Q: The target is an AraC family transcriptional regulator from Paracoccus siganidrum, possibly a single domain of it: MSAQFKQCFGVSIFGYLRRRRLEAARELLRREDDSVARIGYRVGFDSPAAFSTAYKRQFGHSPSQETRLAPLRR

The starting antibody Fv is: VH: EVQLVQSGAEVKKPGESLRISCKGSGYTDDTGYVEWVRQMPGKGLEWMGDINLLTSETNYSPSFQGHVTISADKSISTAYLQWSSLKASDTAMYYCARQDDDIDLVLAYWGQGTLVTVSS VL: DIVMTQTPLSLPVTPGEPASISCKSSQSLFNKKVNKQQLTWYLQKPGQSPQLLIYWGSNRYSGVPDRFSGSGSGTDFTLKISRVEAEDVGVYYCQNDLYLPLTFGQGTKLEIK

Where is the site?

A: It spans the target's helices and loops around Leu29 to Val36 and Phe59 to Leu69. All structures and binding effects here are computed, not measured. Numbering is sequential along each chain, with antibody residues marked VH or VL.

Q: What does the first round, VL Y99R/L100F, do?

A: In CDR-L3, VL Tyr99 rests on target Leu69, while VL Leu100 lies against Arg68 and shares a backbone hydrogen bond with Leu69. Predicted binding is weaker. The arginine shifts to Pro71, and the phenylalanine touches Arg68 and Leu69 without that bond. Its loss may matter, but neither replacement is tested alone.

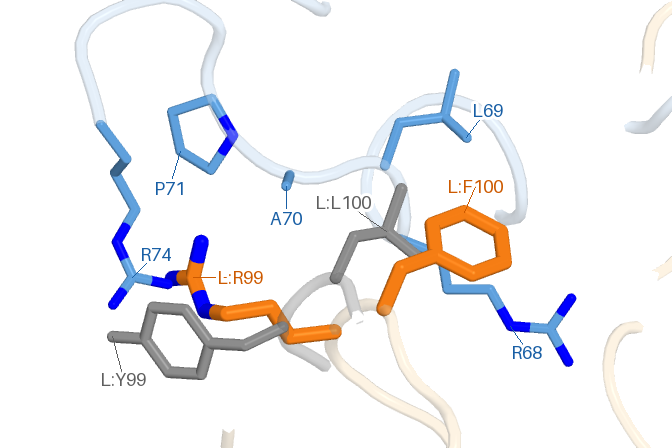
VL Y99R/L100F near target Arg68, Leu69 and Pro71, with old side chains gray, new ones orange and target residues blue. These views use one predicted model apiece and draw its polar contacts as dashes; the text follows the consensus of the predictions, so the two can differ.

Q: What about VH L105K?

A: VH Leu105, in CDR-H3, contacts target Gln65 and Arg68, bonding to the latter through its backbone. The replacement is predicted to be deleterious. Lysine keeps both contacts but loses the bond, and VL Leu98 loses its bond to target Leu69. A positive charge beside Arg68 is probably unwelcome.

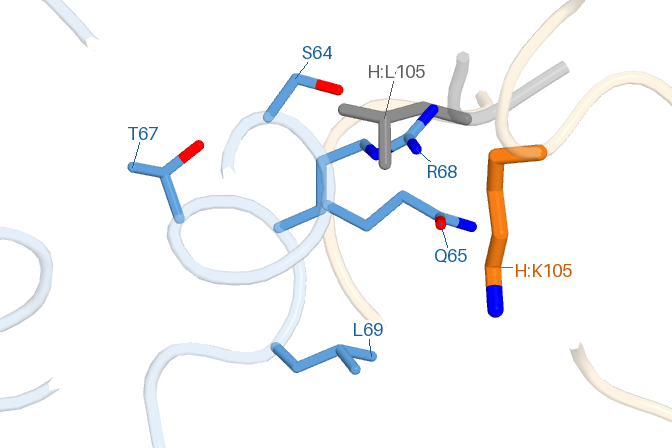
VH L105K with target Gln65 and Arg68.

Q: And VH Y33N?

A: VH Tyr33, in CDR-H1, leans on target His61 and Gln65. This replacement is predicted to strengthen binding and becomes the baseline. Asparagine only grazes the target, but VH Glu35 gains a salt bridge with Arg68, and VH Asn52 a hydrogen bond to His61. Removing the ring may let these neighbors settle closer.

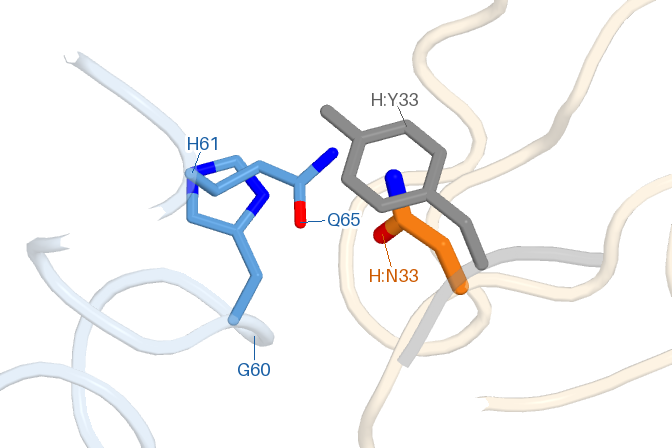
VH Y33N with target Gly60, His61 and Gln65.

Q: How does VH E57D fare?

A: VH Glu57, in CDR-H2, just brushes target Arg26. The replacement is predicted to be neutral, so the baseline stays. The shorter aspartate has no lasting contact, suggesting that the original contributes little.

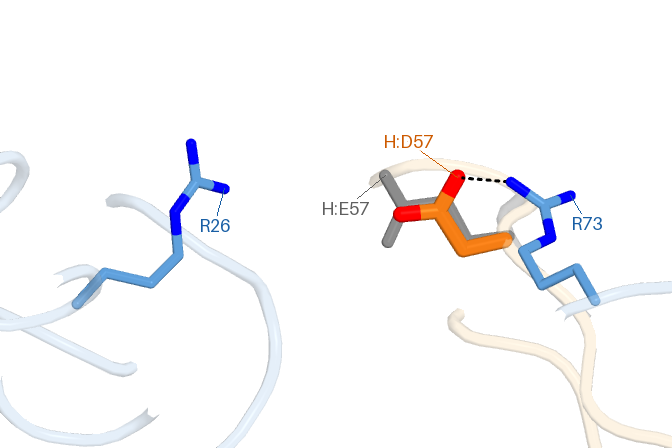
VH E57D with target Arg26 and Arg73.

Q: What happens with VH L105N?

A: In the baseline, VH Leu105 nestles against target Ser64, Gln65 and Arg68, with its backbone bond to Arg68. Predicted binding is much weaker. No reliable binding arrangement emerges, so contacts cannot explain it. Taken with the lysine result, it suggests a need for a nonpolar side chain.

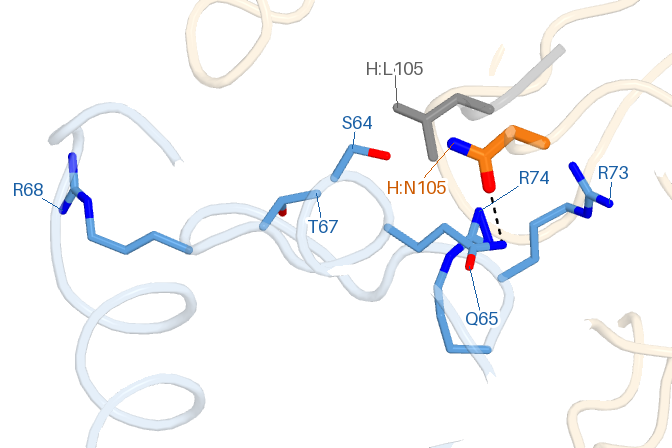
VH L105N with target Ser64, Gln65 and Arg68.

Q: And the pair VH T31H/E57D?

A: VH Thr31, in CDR-H1, touches target Gly60, and VH Glu57 skims Arg26. Predicted binding is essentially unchanged, and the pair is not kept. Histidine lies against target Lys56 instead, apparently an even trade, while aspartate again finds no stable partner.

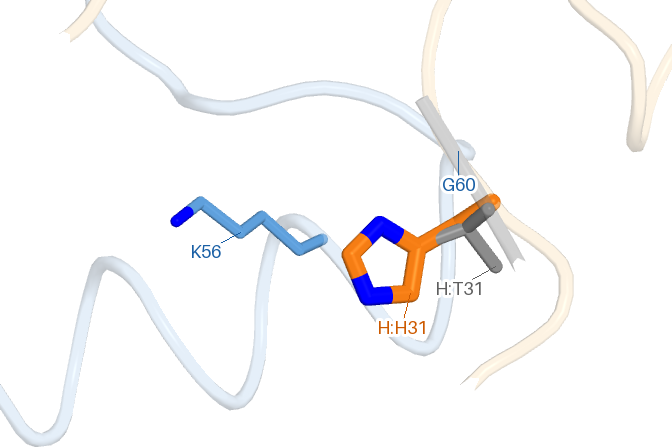
VH T31H with target Lys56 and Gly60.

Q: What comes of VH E57K with VL L100N?

A: VH Glu57 is at the fringe near target Arg26, while VL Leu100 covers Arg68 and bonds to Leu69's backbone. The pair is predicted to destabilize the complex greatly. Lysine makes no steady contact, and asparagine keeps the bond but leaves Arg68. The VH Glu35 salt bridge also goes, as do the contacts of VH Thr31 and Gly32 with target Gly60. Uncovering Arg68 is a plausible cause, though the charge reversal may contribute.

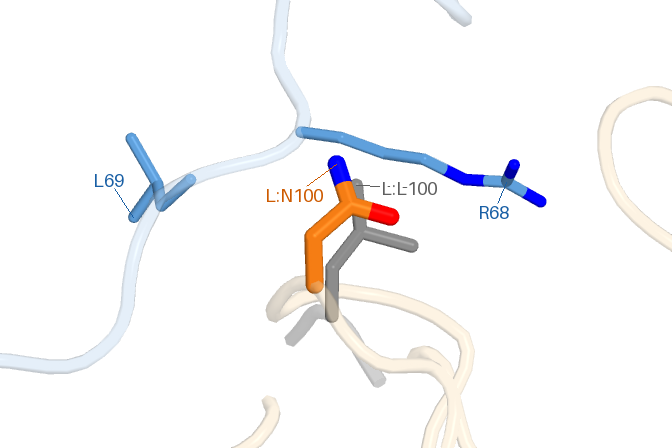
VL L100N with target Arg68 and Leu69.

Q: What about VH T31I with VL Y99H?

A: VH Thr31 sits against target Gly60, and VL Tyr99 against Leu69. Predicted binding is stronger, and both enter the baseline. Isoleucine meets target Lys56, perhaps favoring its hydrocarbon stem, while histidine keeps the Leu69 contact. VH His31 also reaches Lys56 without a gain, so that contact alone is no explanation, and neither replacement can be singled out.

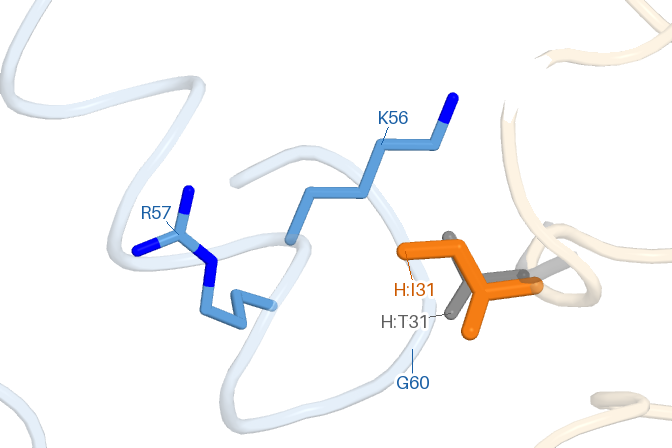
VH T31I with target Lys56, Arg57 and Gly60.

Q: How does VL L98Y do?

A: VL Leu98, in CDR-L3, touches target Leu69, and their backbones share a hydrogen bond. The replacement is predicted to be neutral and is not adopted. Tyrosine preserves both interactions and also reaches Arg68, so a large ring seems to serve about as well as leucine.

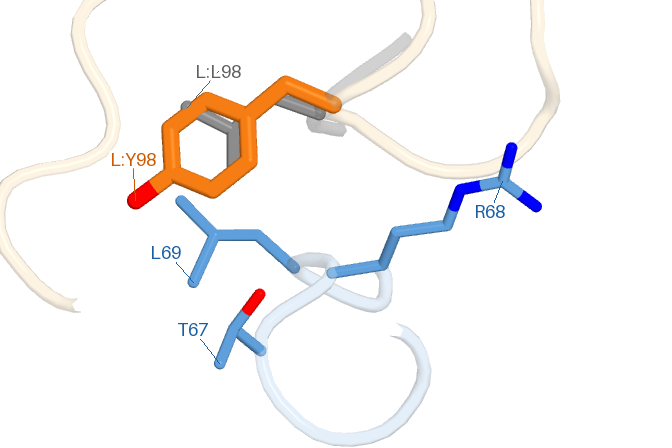
VL L98Y with target Thr67, Arg68 and Leu69.

Q: And VL V34Y?

A: VL Val34, in CDR-L1, rests on target Val36. The replacement is predicted to weaken binding. Tyrosine lies against Ser64 instead, and VL Lys32 loses its salt bridge with target Asp33. The ring is probably too bulky for this small nonpolar contact.

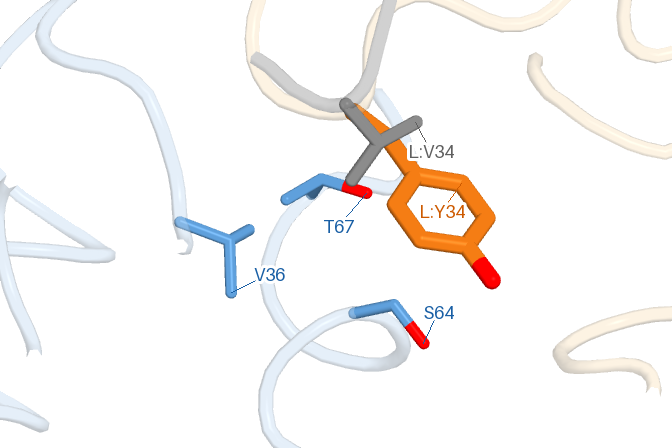
VL V34Y with target Val36, Ser64 and Thr67.

Q: What follows from VH N52D?

A: VH Asn52, in CDR-H2, touches target Gly60 and hydrogen-bonds to His61 and the Phe59 backbone. Predicted binding is far weaker. Aspartate keeps Gly60 and His61 but loses the Phe59 bond, and the VL Lys32 salt bridge disappears. Unlike asparagine, a charged aspartate cannot donate a hydrogen bond to a backbone carbonyl, which likely explains the drop.

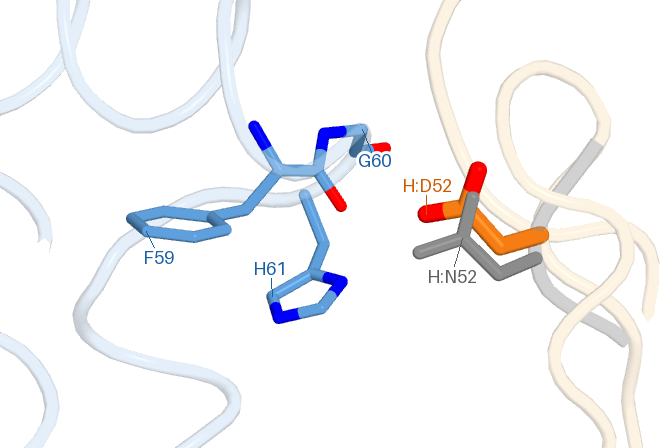
VH N52D with target Phe59, Gly60 and His61.

Q: What about VH D101W?

A: VH Asp101, in CDR-H3, makes only glancing contact with target Lys56. Predicted binding is about the same, leaving the baseline in place. Tryptophan lies along Lys56 and bonds to it through the backbone, and VH Asp104 gains a salt bridge there. The contacts do not reveal why these additions bring no benefit.

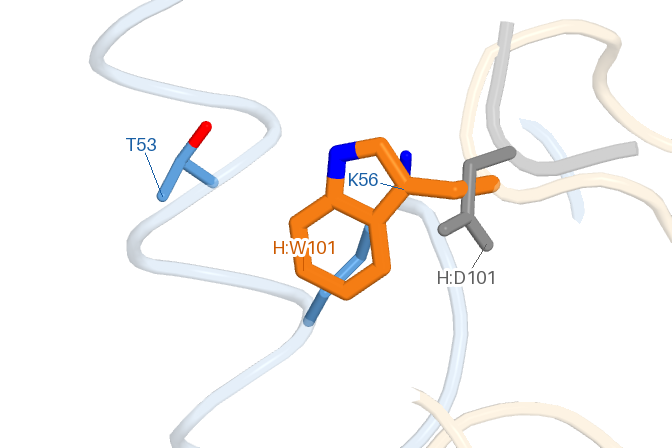
VH D101W with target Thr53 and Lys56.

Q: And VL L98S?

A: VL Leu98 holds target Leu69 by packing and a backbone bond. The replacement is predicted to destabilize the complex. Serine loses both, and VL Leu100 loses its own bond to Leu69. Since tyrosine is tolerated, side-chain bulk probably helps keep the two backbones aligned.

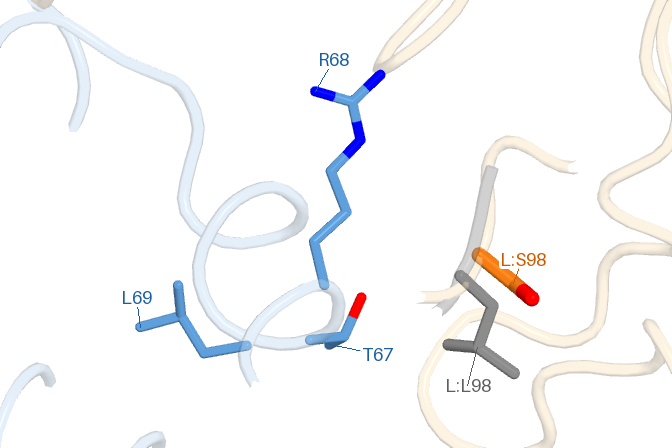
VL L98S with target Thr67, Arg68 and Leu69.

Q: How does VL N31H fare?

A: VL Asn31, in CDR-L1, hydrogen-bonds to target Thr67. The replacement is predicted to be strongly deleterious. Histidine keeps that bond and adds one to the Ser64 backbone, but VL Lys32 parts from target Asp33, and VH Asp104 no longer rests on Ser64. The larger ring may displace its neighbors.

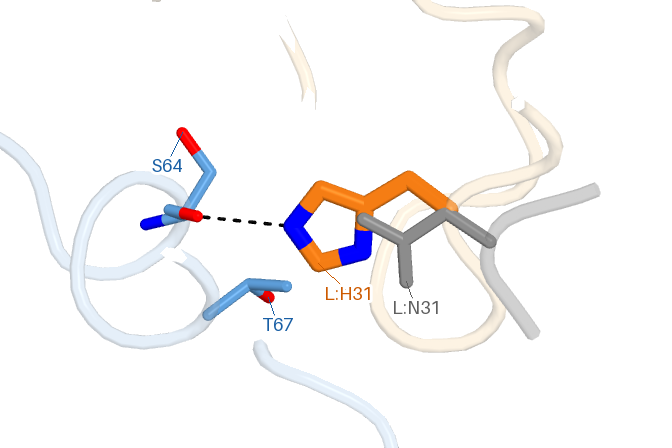
VL N31H with target Ser64 and Thr67.

Q: And VL N31T?

A: The starting point is again VL Asn31, bonded to target Thr67. Predicted binding is much weaker. Threonine makes no lasting contact, VL Val34 slides from target Val36 to Ser64 and Thr67, and the VL Lys32 salt bridge breaks. Both replacements suggest that asparagine's particular shape positions the loop.

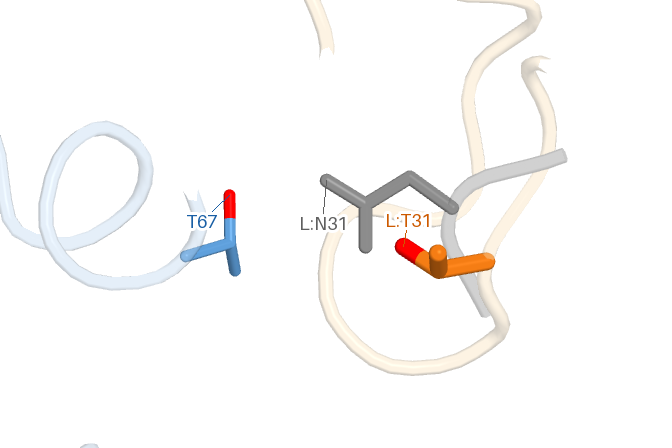
VL N31T with target Thr67.

Q: What does VL K33R do?

A: VL Lys33, in CDR-L1, bonds to the backbones of target Leu29 and Glu32, lies against Asp33 and Thr67, and pairs its own backbone with Val36. The replacement is predicted to be beneficial and joins the baseline. Arginine retains all this and adds a bond to the Asp34 backbone, although VL Lys32 stops packing against Asp33. Its broad guanidinium group can probably reach more carbonyls at once.

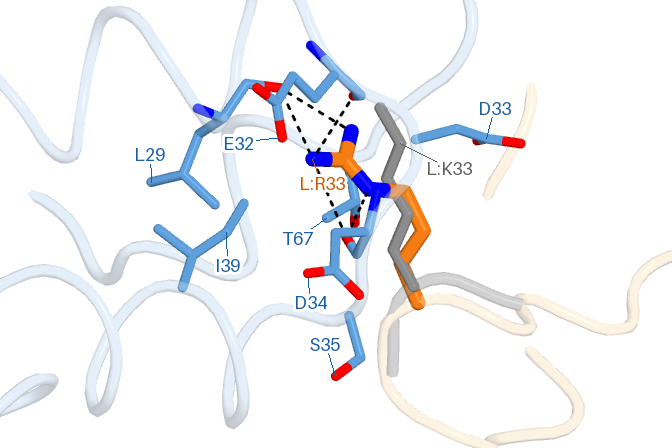
VL K33R with target Leu29, Glu32, Asp33 and Asp34.

Q: What about VL R33S?

A: VL Arg33 now bonds to the backbones of target Leu29, Glu32 and Asp34. The replacement is predicted to weaken binding sharply. Serine keeps only the Val36 backbone bond and the Thr67 contact. It is presumably too short to reach the carbonyls, and it lacks the positive charge that suits this acidic loop.

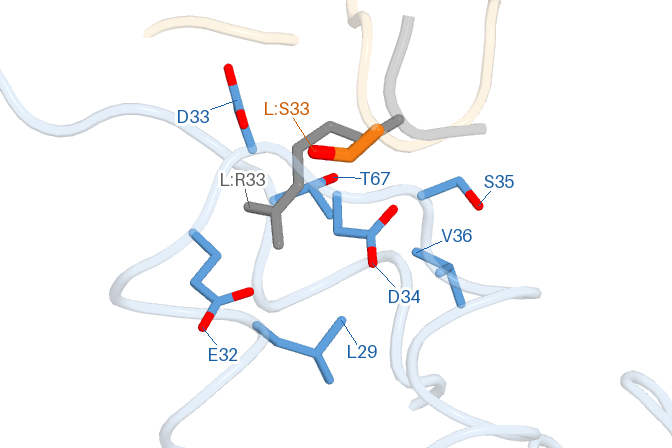
VL R33S with target Leu29, Glu32, Asp34 and Val36.

Q: And VL D97A?

A: VL Asp97, in CDR-L3, hydrogen-bonds through its backbone to target Arg68. Predicted binding is far weaker, and the complex cannot be modelled with confidence. Alanine has the same backbone, so that contact does not explain the result. The aspartate side chain may support the loop's shape or offset Arg68's charge.

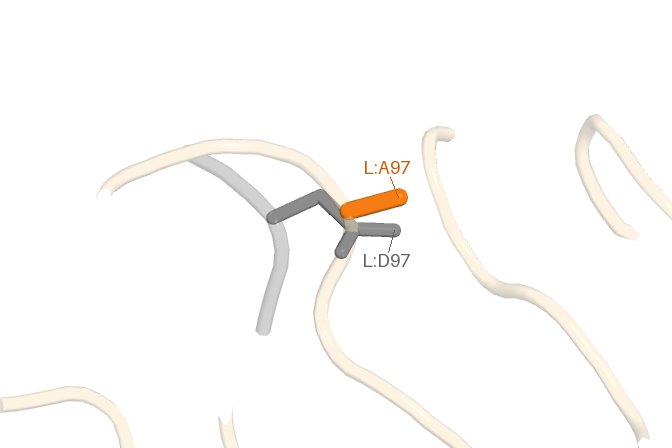
VL D97A, with no target residue close enough to be drawn.

Q: Which design is best overall?

A: The one carrying VH T31I/Y33N and VL K33R/Y99H. Its interface is confidently modelled, and its predicted binding is much stronger than at the start.

Its sequence is: VH: EVQLVQSGAEVKKPGESLRISCKGSGYTDDIGNVEWVRQMPGKGLEWMGDINLLTSETNYSPSFQGHVTISADKSISTAYLQWSSLKASDTAMYYCARQDDDIDLVLAYWGQGTLVTVSS VL: DIVMTQTPLSLPVTPGEPASISCKSSQSLFNKRVNKQQLTWYLQKPGQSPQLLIYWGSNRYSGVPDRFSGSGSGTDFTLKISRVEAEDVGVYYCQNDLHLPLTFGQGTKLEIK

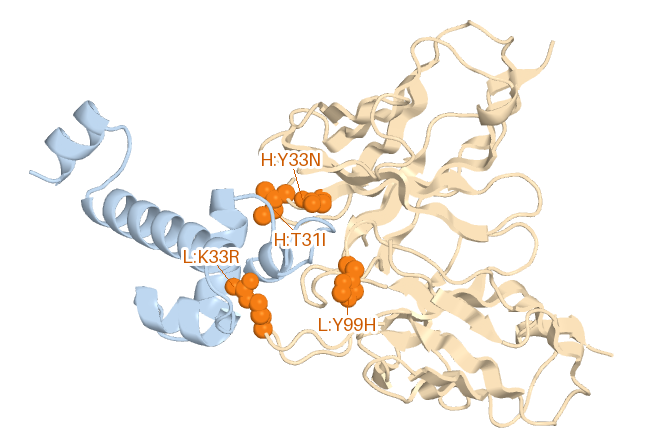
The final complex, with the target pale blue, the binder pale orange and side chains that differ from the start as orange spheres.

Q: What does this target want from a binder?

A: Around target Arg68 and Leu69, the predictions favor leucine at VH 105 and probably VL 100, a bulky side chain such as leucine or tyrosine at VL 98, and aspartate at VL 97. Asparagine is preferred to tyrosine at VH 33, apparently letting VH Glu35 reach Arg68.

The backbone of the target's acidic loop suits a long, positive donor at VL 33, with arginine ahead of lysine. Target Thr67 and the Phe59 backbone favor asparagines at VL 31 and VH 52 respectively, and target Val36 suits the compact VL Val34. VH Ile31 and VL His99 are supported only as a pair.

The predictions argue against polar side chains at VH 105, serine at VL 33 or 98, a large ring at VL 34, and even similar-looking substitutes for the asparagines at VL 31 and VH 52. Extra contact with target Lys56 does not by itself improve predicted binding.